Biochemist: The target is a transposase family protein from Methanomicrobiales, possibly just one domain: MRPVKVPPMLQTLVQVGLSAVEGREFSMLDSCPHCGGEVSGYDRKVRKFVTLIEGGSARDIHVVVRRFRCSRCGAIVPARAPFYPGTRMGSPVVDLCIVLSRSLTPGKTVALMRALGIAVDRGTVRNLRARDSGEIPTTEMFGTVLPQSMVSLLLAAFRNL

The starting binder is a nanobody, numbered sequentially along its chain: QVQLQESGGGLVQPGGSLRLSCAASGTILGKHLTGWYRQAPGKERELVASIARAGIITYAESVEGRFTISRDNVKNTLYLQMNSLKPEDTAMYYCRDFNTDSWGQGTQVTVSS

Predicted structure:
Amino acid sequence: MRPVKVPPMLQTLVQVGLSAVEGREFSMLDSCPHCGGEVSGYDRKVRKFVTLIEGGSARDIHVVVRRFRCSRCGAIVPARAPFYPGTRMGSPVVDLCIVLSRSLTPGKTVALMRALGIAVDRGTVRNLRARDSGEIPTTEMFGTVLPQSMVSLLLAAFRNL
Amino acid sequence: QVQLQESGGGLVQPGGSLRLSCAASGTILGKHLTGWYRQAPGKERELVASIARAGIITYAESVEGRFTISRDNVKNTLYLQMNSLKPEDTAMYYCRDFNTDSWGQGTQVTVSS
């Protein structure tokens, strides 16, 4: 079976852009989302953002999400961060799975994501596809249609170079 | 599999200093997100400090300004310099490689008068 191919420049941008988020802290929260109370720092959680394929080996990329305690209701709440509830990957990666799976089978979606250097299993793609109930904005990069969330992440990574 | 070994813990008076070391069995410093956790008796393990491949550093609020994370990529060793130690810093300290989800065995730090 021939592997799926993508433009080499796109593969490079995706790998570099996703790697660049490693260790980045998400710490923005103005007030408690439950009651509007004042919040103060509580702890930091490390969350997996994506698994990349690097030299034939998997490498997990993590980010740091600050959590806060509300002084009014006592809730422990996370900062705003690029994650959907009930998922184990960053929201731009989830968006990519969903967008690709609209026109590809789960197996072909996995193959294309692997060609971009992203490890995801077929079961995960099927589950994310079934959860899609909304529109995901897309744009084009190097002749490939990608979710806007991914493009924005990649562009932000290269702006800092 | 990466093997991690902490050292440098001990008993120290409040206001004192300690330097923790974490020796790694593979060439991971400068390539992986790594960091220090601690666990005090009866509490959950918490992140103390982390350092990413690109050099991005994060500290827990309770240690910022007092602790410094660093690494020596030649010796493949992660460090935690702990200054102005307080009784609240008493805990078992662990190093972690996030990319392989590997932990060390821990080193005890006890701060008491």
């Amino acid at each position: 079976m021939r592997p799926v191919k993508v433009p080499p420049m796109l593969q490079t941008l995706v790998q570099v852009g996703l790697s660049a988020v490693e260790g980045r802290e998400f710490s923005m929260l103005d007030s408690c989302p439950h009651c509007g109370g004042e919040v103060s720092g509580y702890d930091r959680k490390v969350r997996k953002f994506v698994t990349l394929i690097e030299g034939g080996s998997a490498r997990d990329i993590h980010v740091v999400v600050r959590r806060f305690r509300c002084s009014r209701c006592g809730a422990i709440v996370p900062a705003r961060a690029p994650f959907y509830p009930g998922t184990r990957m960053g929201s731009p990666v989830v968006d990519l799975c969903i967008v690709l799976s609209r026109s590809l089978t789960p197996g072909k979606t996995v193959a294309l994501m692997r060609a971009l250097g992203i490890a995801v299993d077929r079961g995960t793609v099927r589950n994310l596809r079934a959860r899609d109930s909304g529109e995901i904005p897309t744009t084009e990069m190097f002749g490939t249609v990608l979710p806007q969330s991914m493009v924005s992440l990649l562009l932000a990574a290269f702006r800092n170079l | 599999q990466v093997q991690l070994q902490e050292s440098g813990g001990g008993l120290v008076q409040p206001g004192g200093s300690l330097r923790l070391s974490c020796a790694a069995s593979g060439t991971i410093l400068g390539k992986h997100l790594t960091g220090w956790y601690r666990q005090a008796p009866g509490k959950e393990r918490e992140l103390v400090a982390s350092i990413a491949r690109a050099g991005i550093i994060t500290y827990a609020e309770s240690v910022e300004g007092r602790f410094t994370i660093s690494r020596d990529n030649v010796k493949n060793t992660l460090y935690l310099q702990m200054n102005s130690l307080k009784p609240e810093d008493t805990a078992m300290y662990y190093c972690r490689d996030f990319n392989t989800d590997s932990w060390g065995q821990g080193t005890q730090v006890t701060v008491s008068s």

How does it sit?

Structural biologist: It covers the target's loop from Glu22 to Glu25 and the neighbouring strands. The binder's Leu33 and Ala52 rest against the target's Glu22, and its Leu47 and Phe98 against Val46. Its Arg53 and Glu61 form salt bridges with the target's Glu54 and Arg66, respectively. All structures and outcomes here are computed, so they are plausible predictions that remain unmeasured.

Biochemist: The binder's Thr58, in CDR2, lightly brushes the target's Gly23, Glu25, Arg44 and Val64. Before I order threonine 58 to leucine, does it hurt binding?

Structural biologist: Yes, predicted binding suffers, and the variant has no reliable placement on the target. Leucine may reach too far for this space. The starting design stays.

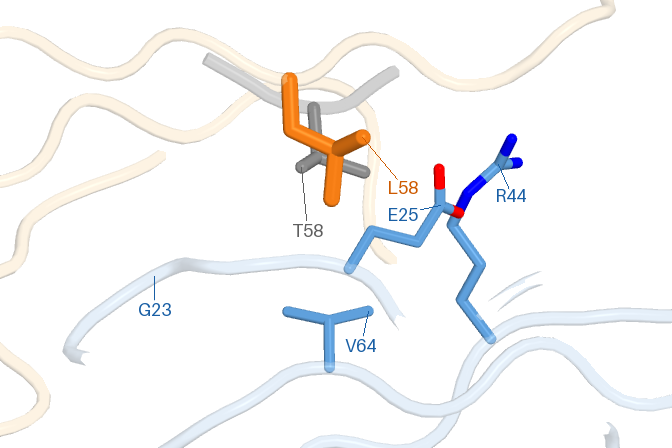
Threonine 58 to leucine near the target's Gly23, Glu25, Arg44 and Val64, with the old side chain gray, the new one orange and target residues blue. Only one of the repeated predictions is pictured each time, with dashes for its possible hydrogen bonds; the text goes by what most predictions agree on, which may be fewer bonds.

Biochemist: In CDR3, Asn99 hydrogen-bonds to the target's Glu22 and Asp60 backbone, and leans on Arg59. True or false: asparagine 99 to glutamine costs some binding.

Structural biologist: False; predicted binding is retained. The longer amide reaches the backbone of the target's Ala58 as well as Asp60, still against Arg59. But the Glu22 bond goes, as does a backbone hydrogen bond between the binder's Lys31 and the target's Arg59. Gains and losses seem to cancel, and the edit is left out.

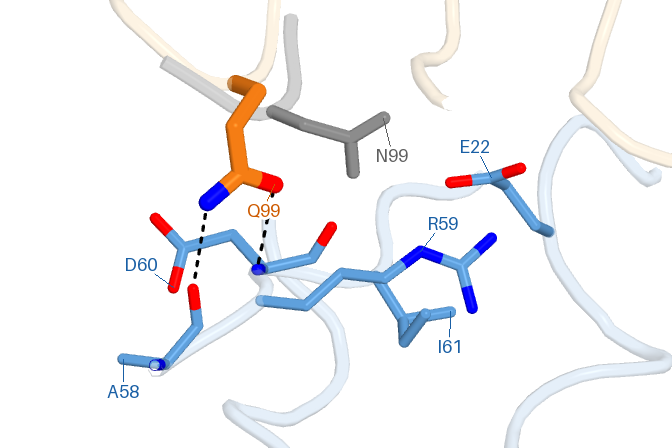
Asparagine 99 to glutamine, with the target's Glu22, Ala58, Arg59, Asp60 and Ile61.

Biochemist: The binder's Tyr59, in CDR2, has a backbone hydrogen bond with the target's Arg44. Does tyrosine 59 to aspartate make it stickier?

Structural biologist: No, far less sticky in the prediction, with no dependable pose. Losing the ring or gaining a charge could be responsible; this variant cannot separate the two.

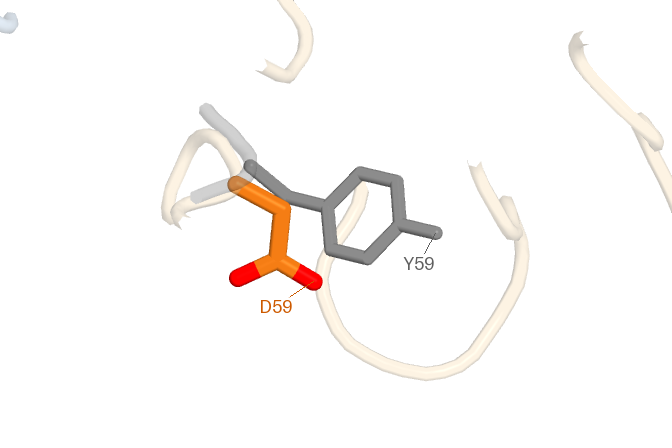
Tyrosine 59 to aspartate, with no target residue close enough to draw.

Biochemist: Leu33, in CDR1, lies against the target's Glu22 and His62. Suppose we change leucine 33 to glutamate. Is this a poorer binder?

Structural biologist: Yes, a far poorer one is predicted, and its position is uncertain. The edit probably replaces hydrophobic packing with an acid that the target's Glu22 repels.

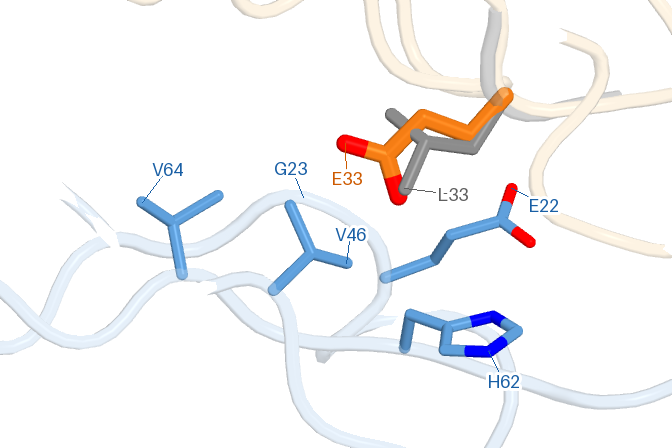
Leucine 33 to glutamate, laid onto the earlier pose beside the target's Glu22, Gly23, Val46, His62 and Val64.

Biochemist: Ile56, in CDR2, just grazes the target's Glu22 and Gly23. Which direction does binding move with isoleucine 56 to valine?

Structural biologist: Nowhere; predicted binding stays about flat. Valine grazes the same residues, so the extra carbon apparently contributes little here. Isoleucine stays.

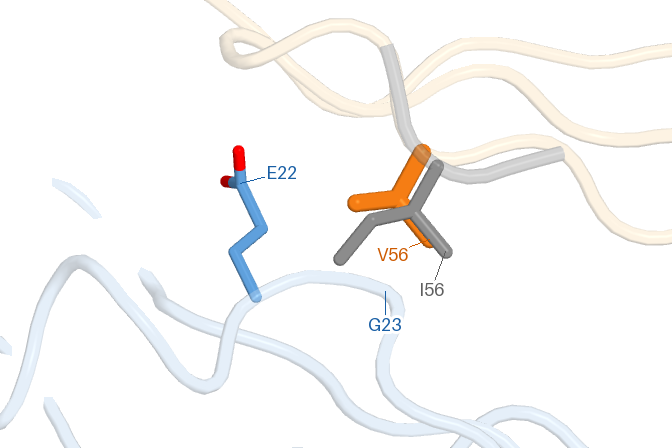
Isoleucine 56 to valine, beside the target's Glu22 and Gly23.

Biochemist: Back to the binder's Tyr59 and its backbone bond with the target's Arg44. Would you expect tyrosine 59 to valine to destabilise the complex?

Structural biologist: No, predicted stability is about the same. Valine makes only glancing contact with Arg44, so neither the ring nor that bond seems essential. With nothing gained, tyrosine remains.

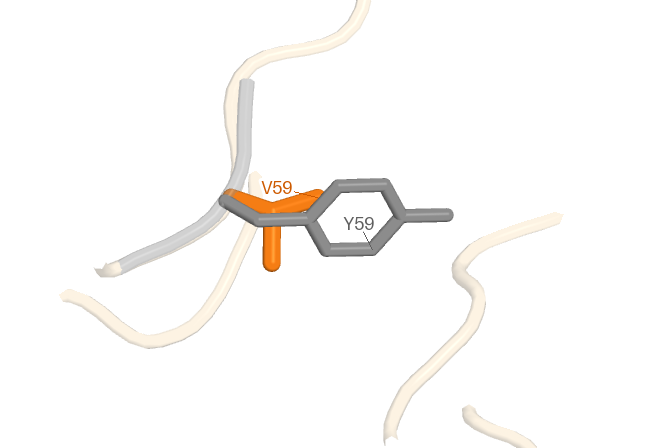
Tyrosine 59 to valine, with no target residue near enough to show.

Biochemist: Before tyrosine 59 to glutamate goes on the order sheet, does it hurt binding? It replaces that same partner of the target's Arg44.

Structural biologist: Yes, modelled binding suffers, though less than with aspartate, and no pose is convincing. Both acids do worse while valine is tolerated, which suggests that negative charge is unwelcome. The contacts don't explain why.

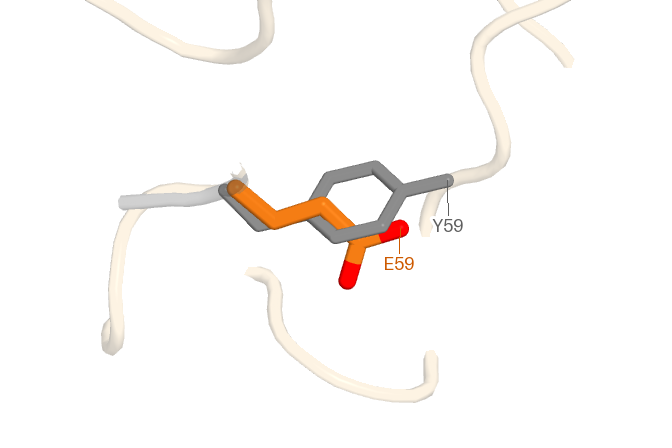
Tyrosine 59 to glutamate, with no target residue within drawing distance.

Biochemist: Take the binder's Leu33, against the target's Glu22 and His62. True or false: leucine 33 to arginine costs binding.

Structural biologist: True, much of the predicted binding is lost, and the variant cannot be placed with confidence. Arginine might in principle pair with Glu22, but with both charges faring badly, this spot likely needs nonpolar packing.

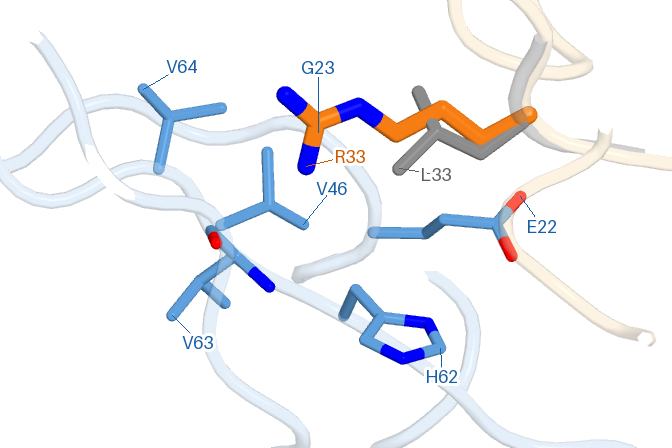
Leucine 33 to arginine, overlaid on the earlier pose with the target's Glu22, Gly23, Val46, His62, Val63 and Val64.

Biochemist: Lys31, in CDR1, has that backbone hydrogen bond with the target's Arg59. Does lysine 31 to leucine make the binder stickier?

Structural biologist: Yes, much stickier by prediction, and this becomes the best design so far. Leucine only skims Arg59, and the binder's Asn99 stops leaning on that arginine, so the contacts don't account for the gain. Removing a positive charge near Arg59 may help, or the loop may settle differently.

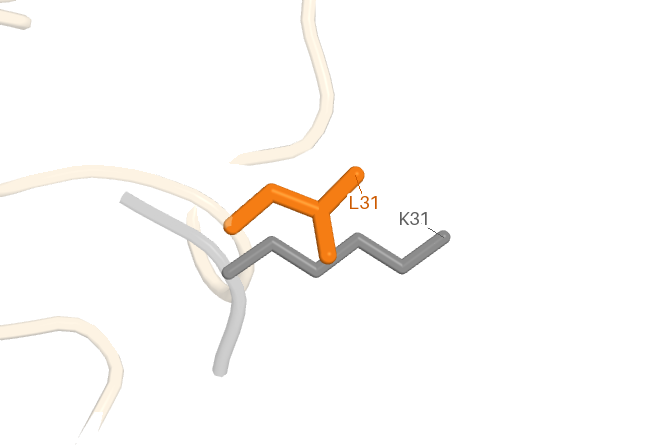
Lysine 31 to leucine, with no target residue close enough to appear.

Biochemist: With Leu31 in place, the binder's Asn99 hydrogen-bonds just to the target's Asp60 backbone. Suppose we now change asparagine 99 to glutamine. Is it a poorer binder?

Structural biologist: No, a better one is predicted, so Gln99 joins Leu31. It bonds to the backbone of the target's Ala58 and Asp60 and nestles against Arg59 and Asp60. The bonds this edit sacrificed earlier are already absent, which may be why its extra reach now pays.

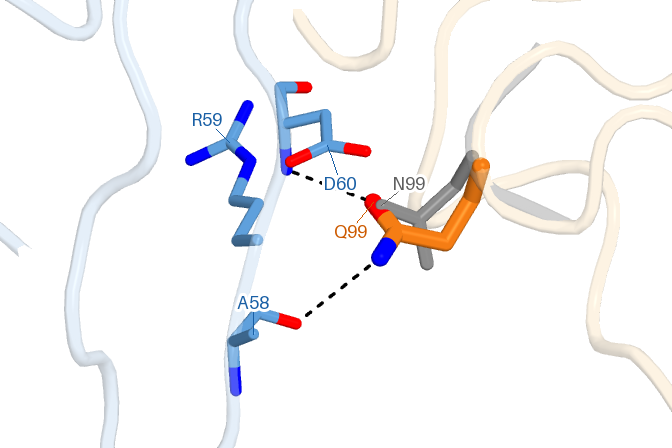
Asparagine 99 to glutamine, alongside the target's Ala58, Arg59 and Asp60.

Biochemist: Arg53, in CDR2, has a salt bridge to the target's Glu54 and a backbone hydrogen bond with Glu22, and lies against the like-charged Arg59. Which way does binding move with arginine 53 to tryptophan?

Structural biologist: Sharply downward in the prediction, leaving no trustworthy pose. An aromatic ring could stack on Arg59 without repulsion, but it cannot form the salt bridge, which probably matters more. Arginine stays.

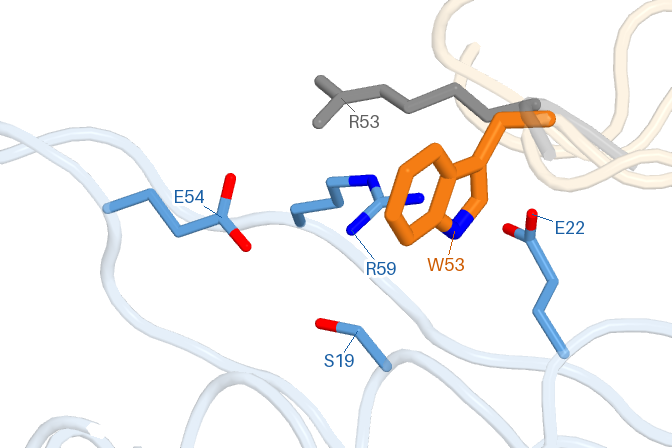
Arginine 53 to tryptophan, among the target's Ser19, Glu22, Glu54 and Arg59.

Biochemist: In the best design so far, Thr58 hydrogen-bonds to the target's Gly23 backbone. Would you expect threonine 58 to valine to destabilise the complex?

Structural biologist: No, the complex is predicted to be stabilised, and Val58 is carried forward. Valine keeps threonine's branched shape, with a methyl replacing the hydroxyl, and fits against the target's Glu25 and Val64. That packing seems worth more than the hydrogen bond. Leucine's poorer result, though in the starting background, suggests that size matters too.

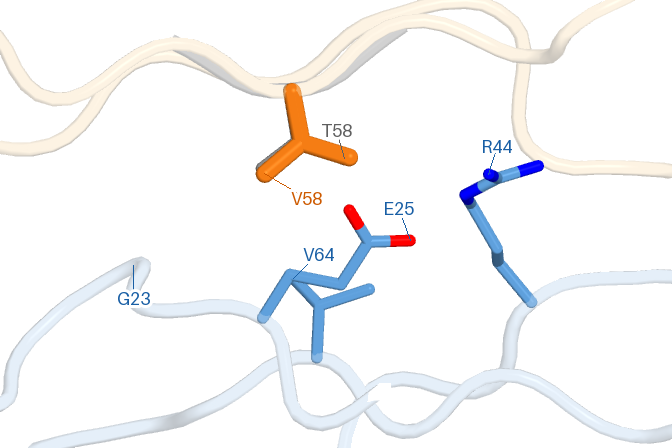
Threonine 58 to valine, with the target's Gly23, Glu25, Arg44 and Val64.

Biochemist: The binder's Arg53 still engages the target's Glu22, Glu54 and Arg59. Before I order arginine 53 to tyrosine, does it hurt binding?

Structural biologist: Yes, predicted binding suffers badly, and the placement is unreliable. Tyrosine offers a hydroxyl but, like tryptophan, no positive charge for Glu54. Both rings may also fit poorly where a flexible chain lay.

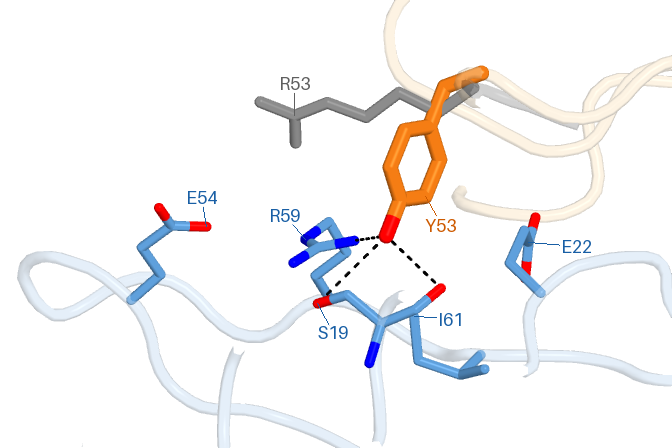
Arginine 53 to tyrosine, near the target's Ser19, Glu22, Glu54, Arg59 and Ile61.

Biochemist: The binder's Val58 rests on the target's Glu25 and Val64. True or false: valine 58 to proline costs binding.

Structural biologist: True, the predicted loss is large, with no well-defined pose. Proline is also small and nonpolar, but it removes the backbone NH and restricts the chain, possibly distorting this end of CDR2. Valine remains.

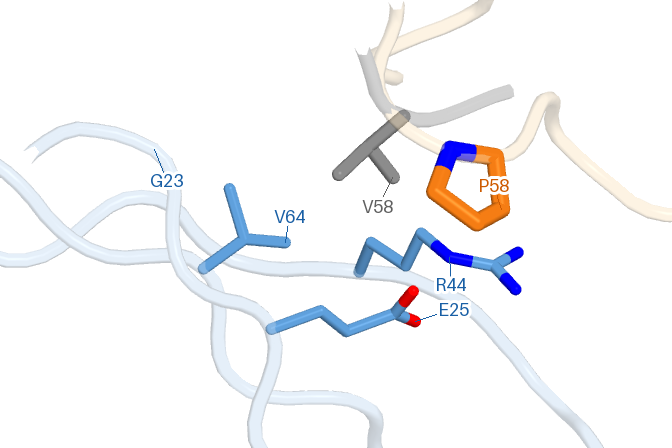
Valine 58 to proline, beside the target's Gly23, Glu25, Arg44 and Val64.

Biochemist: The binder's Leu33 now has a backbone hydrogen bond with the target's Glu22, besides lying against Glu22 and His62. Does leucine 33 to valine make it stickier?

Structural biologist: No, it is predicted to be far less sticky, and its position is unresolved. Being nonpolar is apparently not enough: valine is shorter, branches closer to the backbone, and probably cannot fill leucine's space.

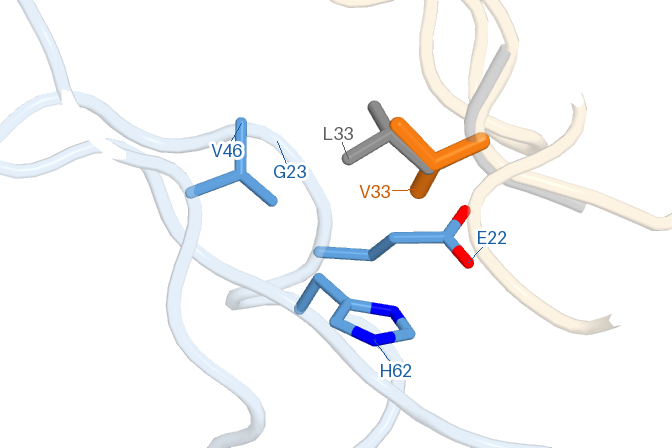
Leucine 33 to valine, laid onto the earlier pose with the target's Glu22, Gly23, Val46 and His62.

Biochemist: Suppose we put leucine 33 to glutamate into the best design so far, where the leucine still meets the target's Glu22 and His62. Is it a poorer binder?

Structural biologist: Yes, far poorer in the prediction, again without a credible pose. The gains elsewhere do not compensate, presumably because the acid still spoils the packing beside Glu22. Leucine stays.

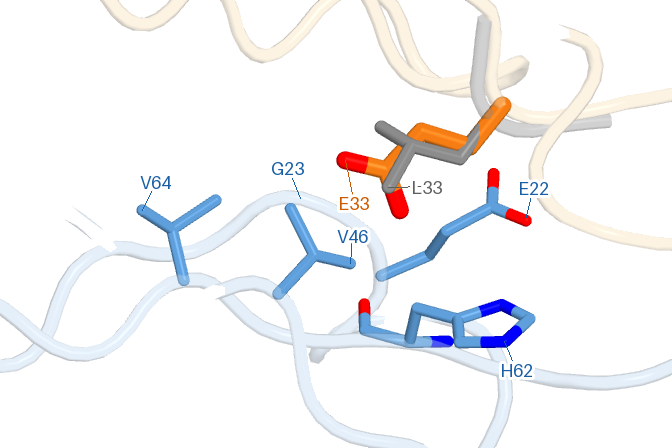
Leucine 33 to glutamate, superposed on the earlier pose near the target's Glu22, Gly23, Val46, His62 and Val64.

Biochemist: Which design is best overall?

Structural biologist: The one combining lysine 31 to leucine, asparagine 99 to glutamine and threonine 58 to valine. It is predicted to bind far better than the start, with a confidently modelled interface.

Its sequence is: QVQLQESGGGLVQPGGSLRLSCAASGTILGLHLTGWYRQAPGKERELVASIARAGIIVYAESVEGRFTISRDNVKNTLYLQMNSLKPEDTAMYYCRDFQTDSWGQGTQVTVSS

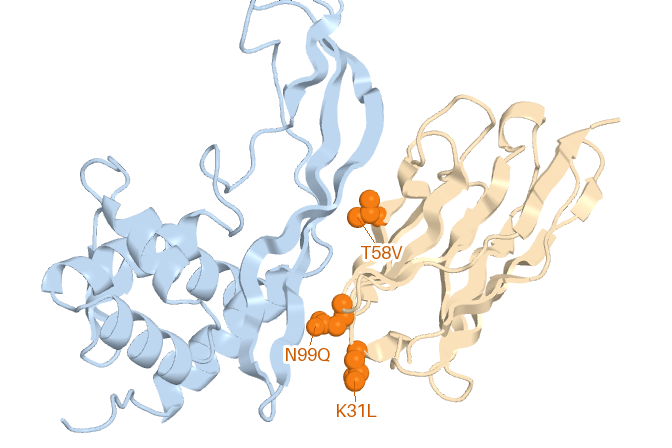
The whole final complex, with the target pale blue, the binder pale orange and side chains that differ from the start as orange spheres.

Biochemist: What does this target want from a binder?

Structural biologist: The predictions favor closely fitted nonpolar side chains around its Glu22 loop and adjacent strands: leucine at binder position 33 against Glu22 and His62, and valine at 58 against Glu25 and Val64. They favor arginine at 53, pairing with the target's Glu54, and leucine over lysine at 31. With that leucine present, they prefer glutamine at 99, reaching the target's Ala58 and Asp60 backbone.

The binder's Ala52, Phe98 and Glu61 also contribute contacts, to the target's Glu22, Val46 with His62, and Arg66 respectively, but no variant tests them. Binder positions 56 and 59 each tolerate valine in the starting design. The predictions argue against charged or shorter side chains at 33, aromatic rings at 53, leucine or proline at 58, and acids at 59.